The target was a HicA family toxin of a type II toxin-antitoxin system from Bacteroidota.

Target sequence: MFKYTKHSLKKIEALLEAQGYKVRYEKGSFQSGYCIVENRKIAVINRFFDTEGRINTLLEILGTIEVDETQFEDPKQLKFYRDLQRMGAPEDSTEEEPTEETAEP

Starting antibody Fv, numbered sequentially along each chain: VH: EVQLVESGGGLVQPGGSLRLSCAASGYTFTSSAINWVRQAPGKGLEWVGWIYAGSGRTTYAADFKRRFTFSLDTSKSTAYLQMNSLRAEDTAVYYCAKEPPVSDPLLKGLDVWGQGTLVTVSS VL: DIQMTQSPSSLSASVGDRVTITCSASQDIDDRLNWYQQKPGKAPKVLIYFATTLQSGVPSRFSGSGSGTDFTLTISSLQPEDFATYYCQQDYYDVDTFGQGTKVEIK

Backbone model:
């Protein structure tokens, strides 16, 4: 089960980094809470967001970019990404194993 | 020409108070954070904190939270450092320094510094 | 609190020497490391930001490398105007931190 923790935040940041994105937190005001420097693969998030706000923003960014699953070198990272995708796909949902998926990054 | 000019330093007794000013010119004041950095005689740089001129939000190093307060007068493009309950170890040159505009995520670092103002805390 | 440790604390070098200064962070700071130069009686001046990006107007003999916890400033051929104290600074966390400084002196 996914939880809004600093550990989960780091795991989501790593997904974007595996796609070649640099994640930065800056003081500026952004209408969507973030911006993307497309030609540099830089995702810039409002620094003043708390952990939950940062996670939700990164999940939104992750849903807007073109993800290449072959870039996920760690099988656990690929599994985590696919588990995140299932949270939005009702017909593709499988059993929820709360301890294994939430406890093993 | 982008400039930061500190003023308000001087001699003060322990327990006293002093307000430093950082007057900014040559750029859009509300686009950047102002950082305060101090340097005791013969010592290294110590970060005090910053204030973002666009919103007034602040962050302080732990040692200063209770005694030091940042403020702004945006009509004068000026940041202030209010120092209270001063101690001998607060003796230092106090610098203000600006960050690049927050709207440019490719720039960072403290790109313009003032000349510093000396604060001496002594009986 | 994040500690930034510079090494060495001081060094003596001659004009033309290659100089290397290191900065270690007590926690991962990604690439959020800046380098500053300070001459006696003067304010510091930024040399490098984002660990490797040279500030405009800074000579190309200065370079930065590293990410995570270990960073290096290199001066490829020391010039007379480079004798100064150098500081690293992290700006990754809410509270910024400077290293203690490295003094580069004339041999």
């Amino acid at each position: 089960m996914f939880k809004y923790t600093k550990h989960s935040l780091k795991k989501i940041e790593a997904l974007l980094e595996a796609q070649g994105y640099k994640v930065r937190y800056e003081k500026g005001s952004f209408q969507s809470g973030y911006c993307i420097v497309e030609n540099r693969k830089i995702a810039v998030i409002n620094r003043f967001f708390d952990t939950e706000g940062r996670i939700n923003t990164l999940l939104e960014i992750l849903g807007t970019i073109e993800v290449d699953e072959t870039q996920f070198e760690d099988p656990k990272q690929l599994k985590f990404y696919r588990d995140l995708q299932r949270m939005g796909a009702p017909e593709d949902s499988t059993e929820e194993e709360p301890t294994e998926e939430t406890a093993e990054p | 020409e982008v400039q930061l000019v500190e003023s308000g330093g001087g001699l003060v007794q322990p327990g006293g108070s002093l307000r430093l000013s950082c007057a900014a010119s040559g750029y859009t004041f509300t686009s950047s954070a102002i950082n305060w950095v101090r340097q005791a005689p013969g010592k290294g740089l110590e970060w005090v904190g910053w204030i973002y001129a666009g919103s007034g939000r602040t962050t302080y190093a732990a040692d200063f939270k209770r005694r030091f307060t940042f403020s702004l007068d945006t009509s004068k493009s000026t940041a202030y450092l209010q120092m209270n309950s001063l101690r001998a170890e607060d003796t230092a040159v106090y610098y203000c320094a600006k960050e690049p505009p927050v709207s440019d995520p490719l720039l960072k670092g403290l790109d313009v510094w003032g000349q510093g103002t000396l604060v001496t805390v002594s009986s | 609190d994040i500690q930034m440790t510079q090494s060495p604390s001081s060094l003596s070098a001659s004009v033309g020497d290659r100089v290397t200064i290191t900065c270690s962070a007590s926690q991962d700071i990604d690439d959020r490391l800046n380098w500053y130069q300070q001459k006696p009686g003067k304010a510091p001046k930024v040399l490098i930001y984002f660990a490797t990006t040279l500030q405009s107007g800074v000579p190309s003999r200065f370079s930065g490398s590293g990410s995570g916890t270990d960073f290096t400033l290199t001066i490829s051929s020391l010039q007379p105007e480079d004798f100064a104290t150098y500081y690293c600074q992290q700006d990754y966390y809410d509270v910024d931190t400077f290293g203690q400084g490295t003094k580069v002196e004339i041999k």

Every verdict on binding was computed from a predicted structure, and nothing was measured.

## Mutant 1: light-chain R32Q/F50Q

Light-chain R32Q/F50Q was predicted to bind much more weakly than the starting design, which remained the reference. Light-chain R32 had formed a salt bridge with target E26, and F50 had rested against target R24. The mutant could not be placed reliably on the target. Glutamine supplies neither a charge nor an aromatic ring, so either loss may have mattered.

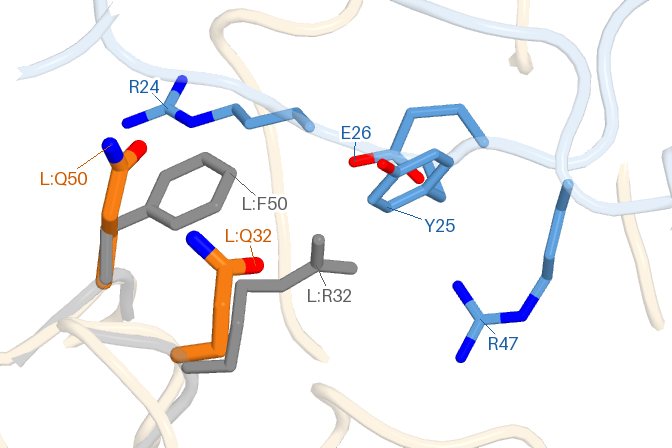
Light-chain R32Q/F50Q laid onto the reference pose near target R24, Y25, E26 and R47, with old side chains gray, new ones orange and target residues blue. These views use one predicted model apiece and draw its polar contacts as dashes; the text follows the consensus of the predictions, so the two can differ.

## Mutant 2: heavy-chain A33G/V102I

Heavy-chain A33G/V102I was expected to be a weaker binder and was dropped. In the reference, both heavy-chain residues lay against target K27, and V102 also met target G28. The mutant's pose was uncertain. Removing one methyl group and adding another nearby may have spoiled a close fit around the lysine.

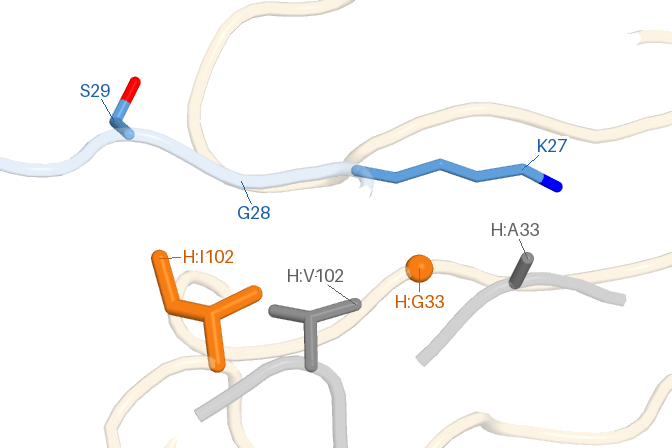
Heavy-chain A33G/V102I with target K27, G28 and S29.

## Mutant 3: heavy-chain S55N/D111N

With heavy-chain S55N/D111N, the antibody was predicted to bind more tightly and became the reference. Neither original residue had a persistent target contact. The longer N55, in CDR-H2, just grazed target F48, while heavy-chain N111 still had no partner. Elsewhere, light-chain D30 no longer sat close to the similarly charged target E17. The new contact or the reduced repulsion may have helped, but neither mutation was tested alone.

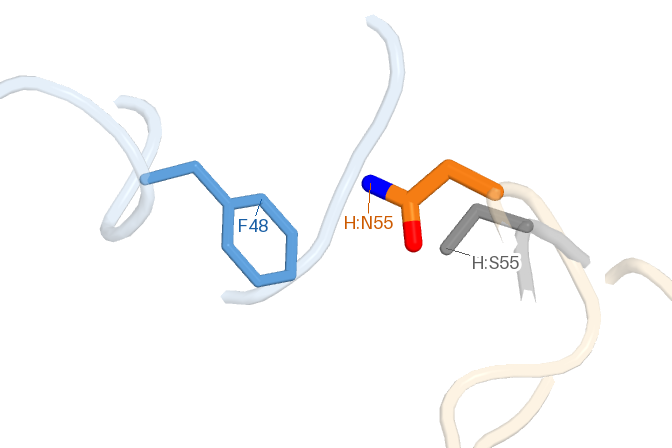
Heavy-chain S55N with target F48.

## Mutant 4: heavy-chain L106E/light-chain Y92W

Heavy-chain L106E/light-chain Y92W was expected to be a far weaker binder, so the reference stood. Heavy-chain L106 had leaned on target R40, and light-chain Y92 had only brushed target R47. Glutamate might seem a natural partner for arginine, but no dependable pose emerged. Lost nonpolar contact and the bulk of tryptophan were both plausible causes.

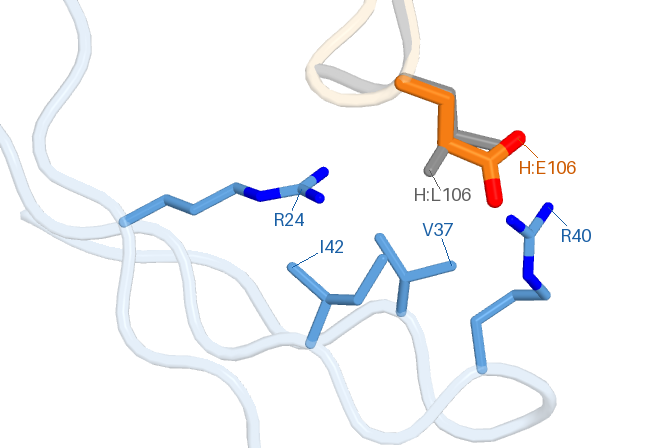
Heavy-chain L106E laid onto the reference pose near target R24, V37, R40 and I42.

## Mutant 5: light-chain D96M

The single mutant light-chain D96M was predicted to bind more weakly and was not kept. Neither aspartate nor methionine at this CDR-L3 position touched the target consistently, so the contacts did not explain the result.

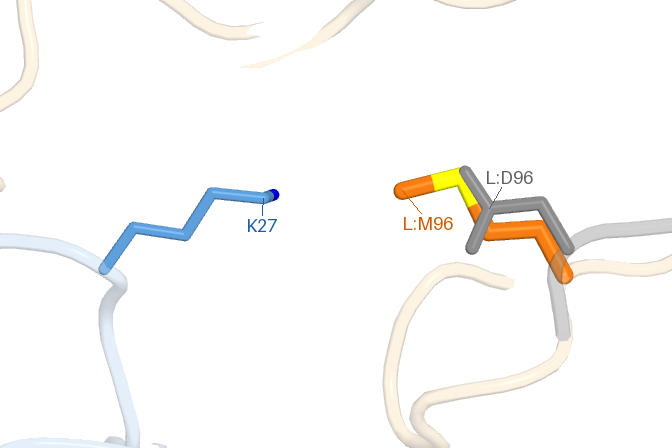
Light-chain D96M with target K27.

## Mutant 6: heavy-chain W50Q/Y52K

Much weaker binding was predicted for heavy-chain W50Q/Y52K, which was discarded. Both CDR-H2 aromatics had pressed against target K27 and F48, and such rings suit a lysine's hydrocarbon stem as well as a phenyl group. The mutant had no trustworthy pose. It probably suffered from losing these surfaces, and perhaps from bringing a positive charge near target K27.

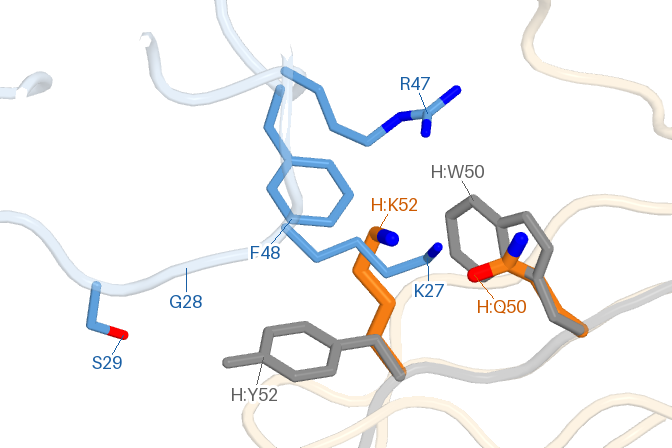
Heavy-chain W50Q/Y52K laid onto the reference pose near target K27, G28, S29, R47 and F48.

## Mutant 7: heavy-chain P105L

Heavy-chain P105L was expected to be a stronger binder and became the reference. Proline at this CDR-H3 position had touched target V44, whereas leucine reached target F30, V37 and V44. Heavy-chain E99 also gained packing against target K27, and heavy-chain V102 against target F30, although heavy-chain L106 lost target R40. The longer, branched side chain probably covered this hydrophobic patch better.

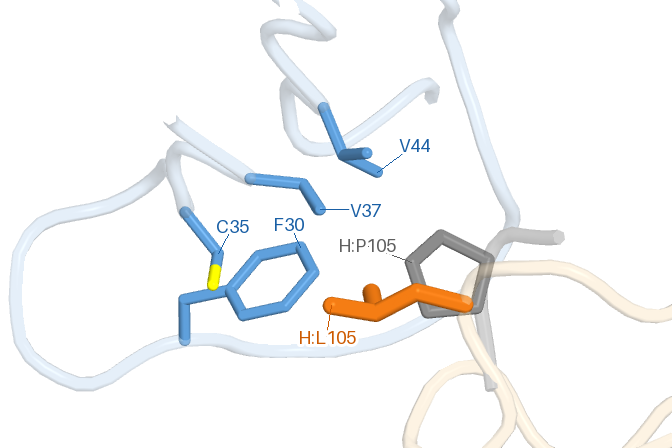
Heavy-chain P105L with target F30, C35, V37 and V44.

## Mutant 8: light-chain R32N/Y93L

Light-chain R32N/Y93L was predicted to bind far more weakly and was set aside. Light-chain L93 kept the backbone hydrogen bond to target R47 and added contact with target Y25. Light-chain N32 shed arginine's unfavorable proximity to target R47, but also its salt bridge with target E26. Meanwhile, light-chain D94 switched its salt bridge from target R47 to R54, and heavy-chain E99 and V102 lost their recently gained packing. Together with mutant 1, this suggested that the arginine mattered, though neither mutant isolated it.

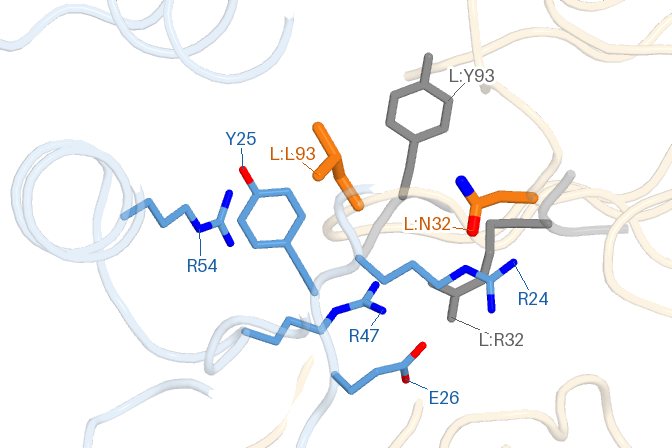
Light-chain R32N/Y93L with target R24, Y25, E26, R47 and R54.

## Mutant 9: light-chain D96M

On the current reference, light-chain D96M was expected to be a much weaker binder and was again rejected. Methionine now reached target K27, but the antibody shifted, and heavy-chain A33, W50 and Y52 all lost that lysine. New heavy-chain contacts with target S29, F30 and F48 apparently did not make up for the disrupted pocket.

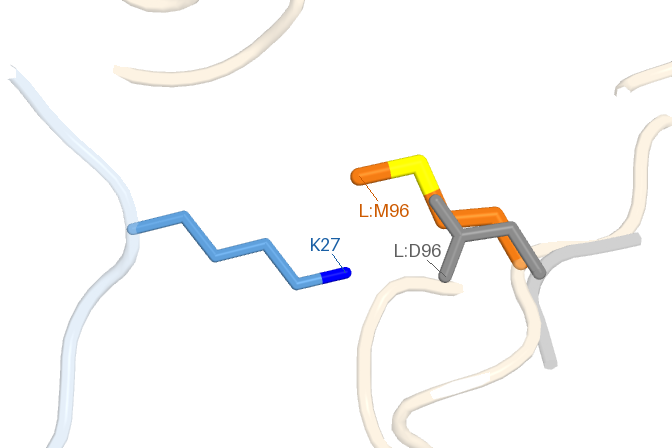
Light-chain D96M with target K27, the reference antibody laid onto the mutant's pose.

## Mutant 10: heavy-chain W50Y/N55T

For heavy-chain W50Y/N55T, the prediction was much weaker binding, and the reference was retained. Both original residues had contacted target F48. The smaller Y50 held only target K27, and T55 made no lasting contact. Heavy-chain L106 regained target R40, but heavy-chain E99 and V102 lost packing, and light-chain D94 lost its salt bridge with target R47. Reduced coverage of target F48 was a likely cost of these seemingly conservative mutations.

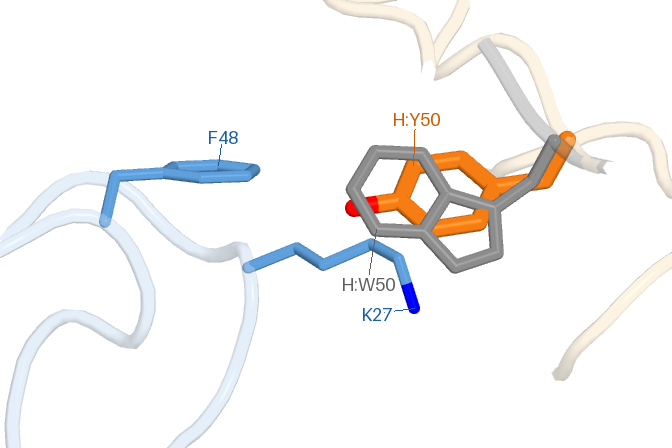
Heavy-chain W50Y with target K27 and F48.

## Mutant 11: heavy-chain D104E/K108G

Heavy-chain D104E/K108G was predicted to bind more tightly, and both mutations were carried forward. Heavy-chain position 104 had no regular contact before or after. K108 had packed and formed a salt bridge with target E26, but also lay near the positive target K27. Glycine removed all these interactions. Light-chain R32 gained a hydrogen bond to the backbone of target Y25, while heavy-chain V102 lost contact with target K27. Relief of repulsion or crowding may have outweighed the lost salt bridge, although D104E could also have contributed.

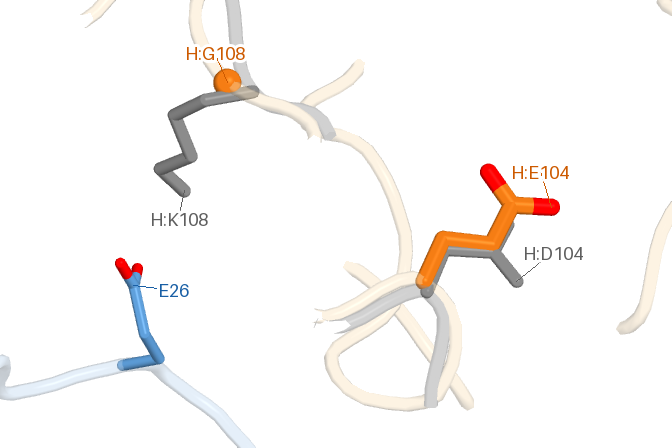
Heavy-chain D104E/K108G with target E26.

## Mutant 12: heavy-chain V102M/light-chain D31P

Heavy-chain V102M/light-chain D31P was expected to be a far weaker binder and went no further. Methionine kept valine's contacts with target E26 and F30 but lost target G28. Proline abolished the salt bridges from light-chain D31 to target K22 and R24. The pose moved, light-chain D30 lost target K22, and light-chain R32 lost its bond to target Y25. Disruption of this CDR-L1 network was a plausible cause, but could not be separated from V102M.

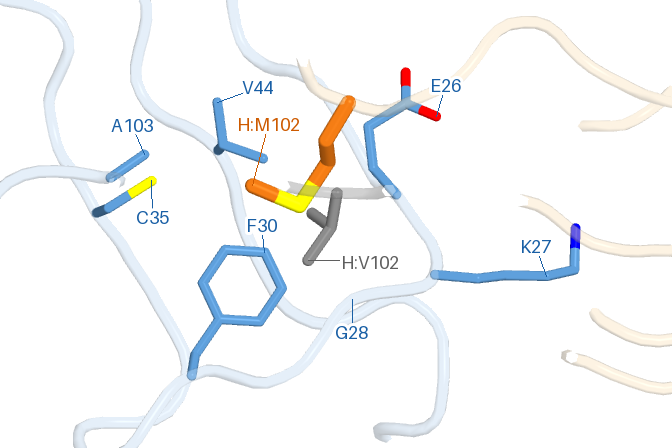
Heavy-chain V102M with target residues including E26, K27, G28 and F30.

## Mutant 13: heavy-chain R57I

Predicted binding was essentially unchanged by heavy-chain R57I, which was not adopted. Arginine and isoleucine both lay against target F48, suggesting that this CDR-H2 position contributed hydrocarbon surface more than charge.

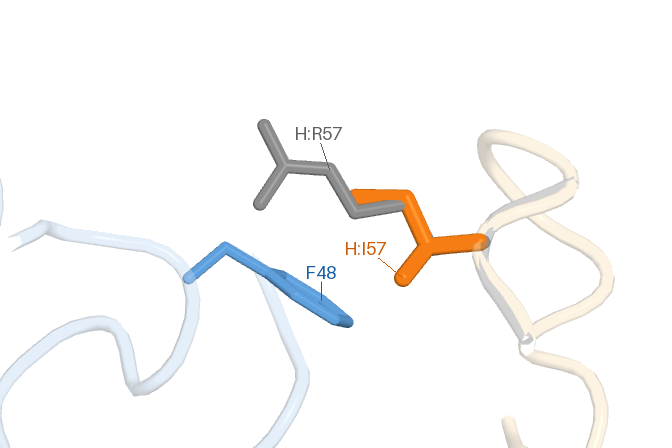
Heavy-chain R57I with target F48, the reference antibody laid onto the mutant's pose.

## Mutant 14: heavy-chain A53P/light-chain D96M

The combination heavy-chain A53P/light-chain D96M was expected to be a stronger binder and became the reference. Heavy-chain position 53 had no stable contact in either form. Light-chain M96 gained only a glancing contact with target K27, and light-chain D91 and Y93 lost backbone hydrogen bonds to target R47. These contacts did not explain the gain. D96M alone had twice weakened predicted binding, so proline may have favorably shaped CDR-H2, or the intervening mutations may have accommodated methionine.

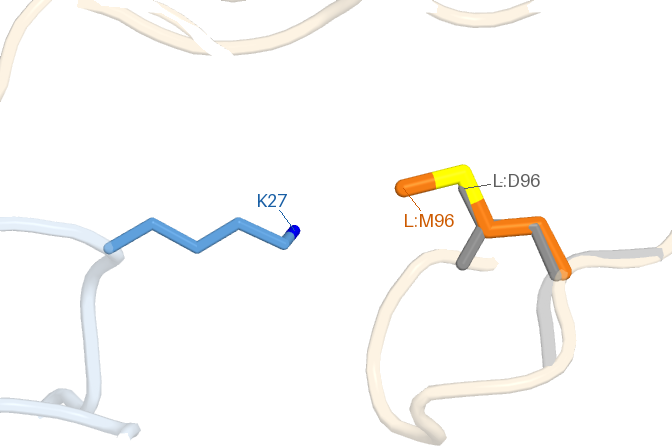
Light-chain D96M with target K27.

## Mutant 15: heavy-chain A33S/light-chain T53S

Heavy-chain A33S/light-chain T53S was predicted to bind about as tightly as the reference, which stayed in place. Heavy-chain S33 met target K27 as alanine had, and light-chain position 53 still lacked a consistent partner. Heavy-chain V102 gained packing with target E26, while heavy-chain E99 lost packing with target K27. A small polar side chain seemed tolerable beside the lysine.

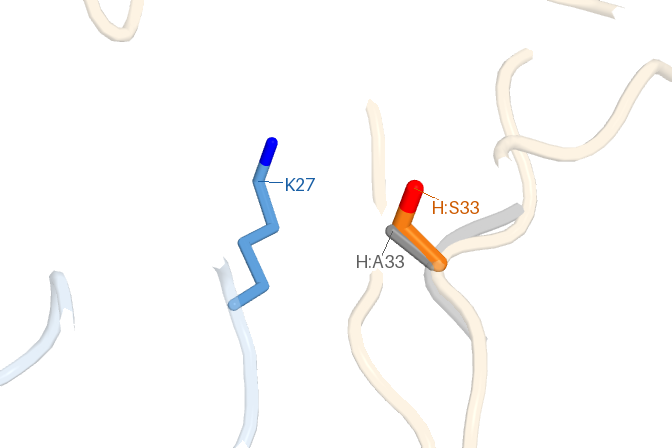
Heavy-chain A33S with target K27.

## Mutant 16: heavy-chain S31W/N55W

A much weaker binder was expected from heavy-chain S31W/N55W, and it was not kept. S31 had skimmed target K27, and N55 had rested on target F48. No convincing pose was found for the mutant. One or both tryptophans may have been too large for the rim of the site.

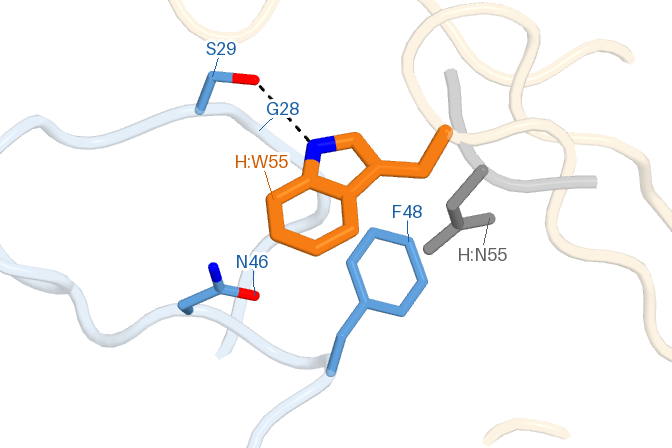
Heavy-chain N55W with target G28, S29, N46 and F48.

## The final design and what the target favored

Mutant 14 was the best overall and was predicted to bind far more tightly than the start, with a confidently modelled interface. It carried heavy-chain A53P/S55N/D104E/P105L/K108G/D111N and light-chain D96M.

Final sequence: VH: EVQLVESGGGLVQPGGSLRLSCAASGYTFTSSAINWVRQAPGKGLEWVGWIYPGNGRTTYAADFKRRFTFSLDTSKSTAYLQMNSLRAEDTAVYYCAKEPPVSELLLGGLNVWGQGTLVTVSS VL: DIQMTQSPSSLSASVGDRVTITCSASQDIDDRLNWYQQKPGKAPKVLIYFATTLQSGVPSRFSGSGSGTDFTLTISSLQPEDFATYYCQQDYYDVMTFGQGTKVEIK

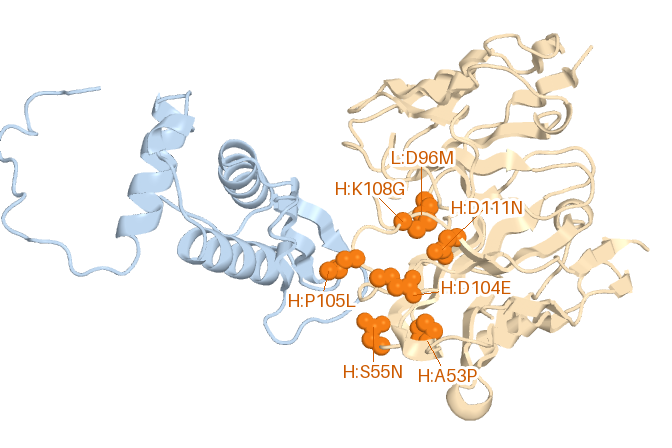
The final complex, with the target pale blue, the antibody pale orange and side chains that differ from the start as orange spheres.

The predictions favored a close-fitting pocket around target K27, built from heavy-chain residues: aromatic W50 and Y52, a small alanine or serine at 33, and acidic E99. The same rings covered target F48 along with heavy-chain N55 and either arginine or isoleucine at 57. Aliphatic heavy-chain V102, L105 and L106 suited the surface around target F30, V37 and I42, and P105L was the only mutation to improve predicted binding on its own.

On the light chain, the predictions favored complementary charges: D30 and D31 facing target K22, D31 also facing target R24, R32 facing target E26, and D94 facing target R47. Light-chain F50 supplied a ring against target R24, and light-chain Y92 formed hydrogen bonds with target K10 and R47.

Mutants that removed these charges or rings, replaced heavy-chain L106 with an acid, or added tryptophans at the rim were predicted to bind much more weakly, though all carried paired mutations. The salt bridge from heavy-chain K108 appeared dispensable, and light-chain M96 was favored only in combination with other changes.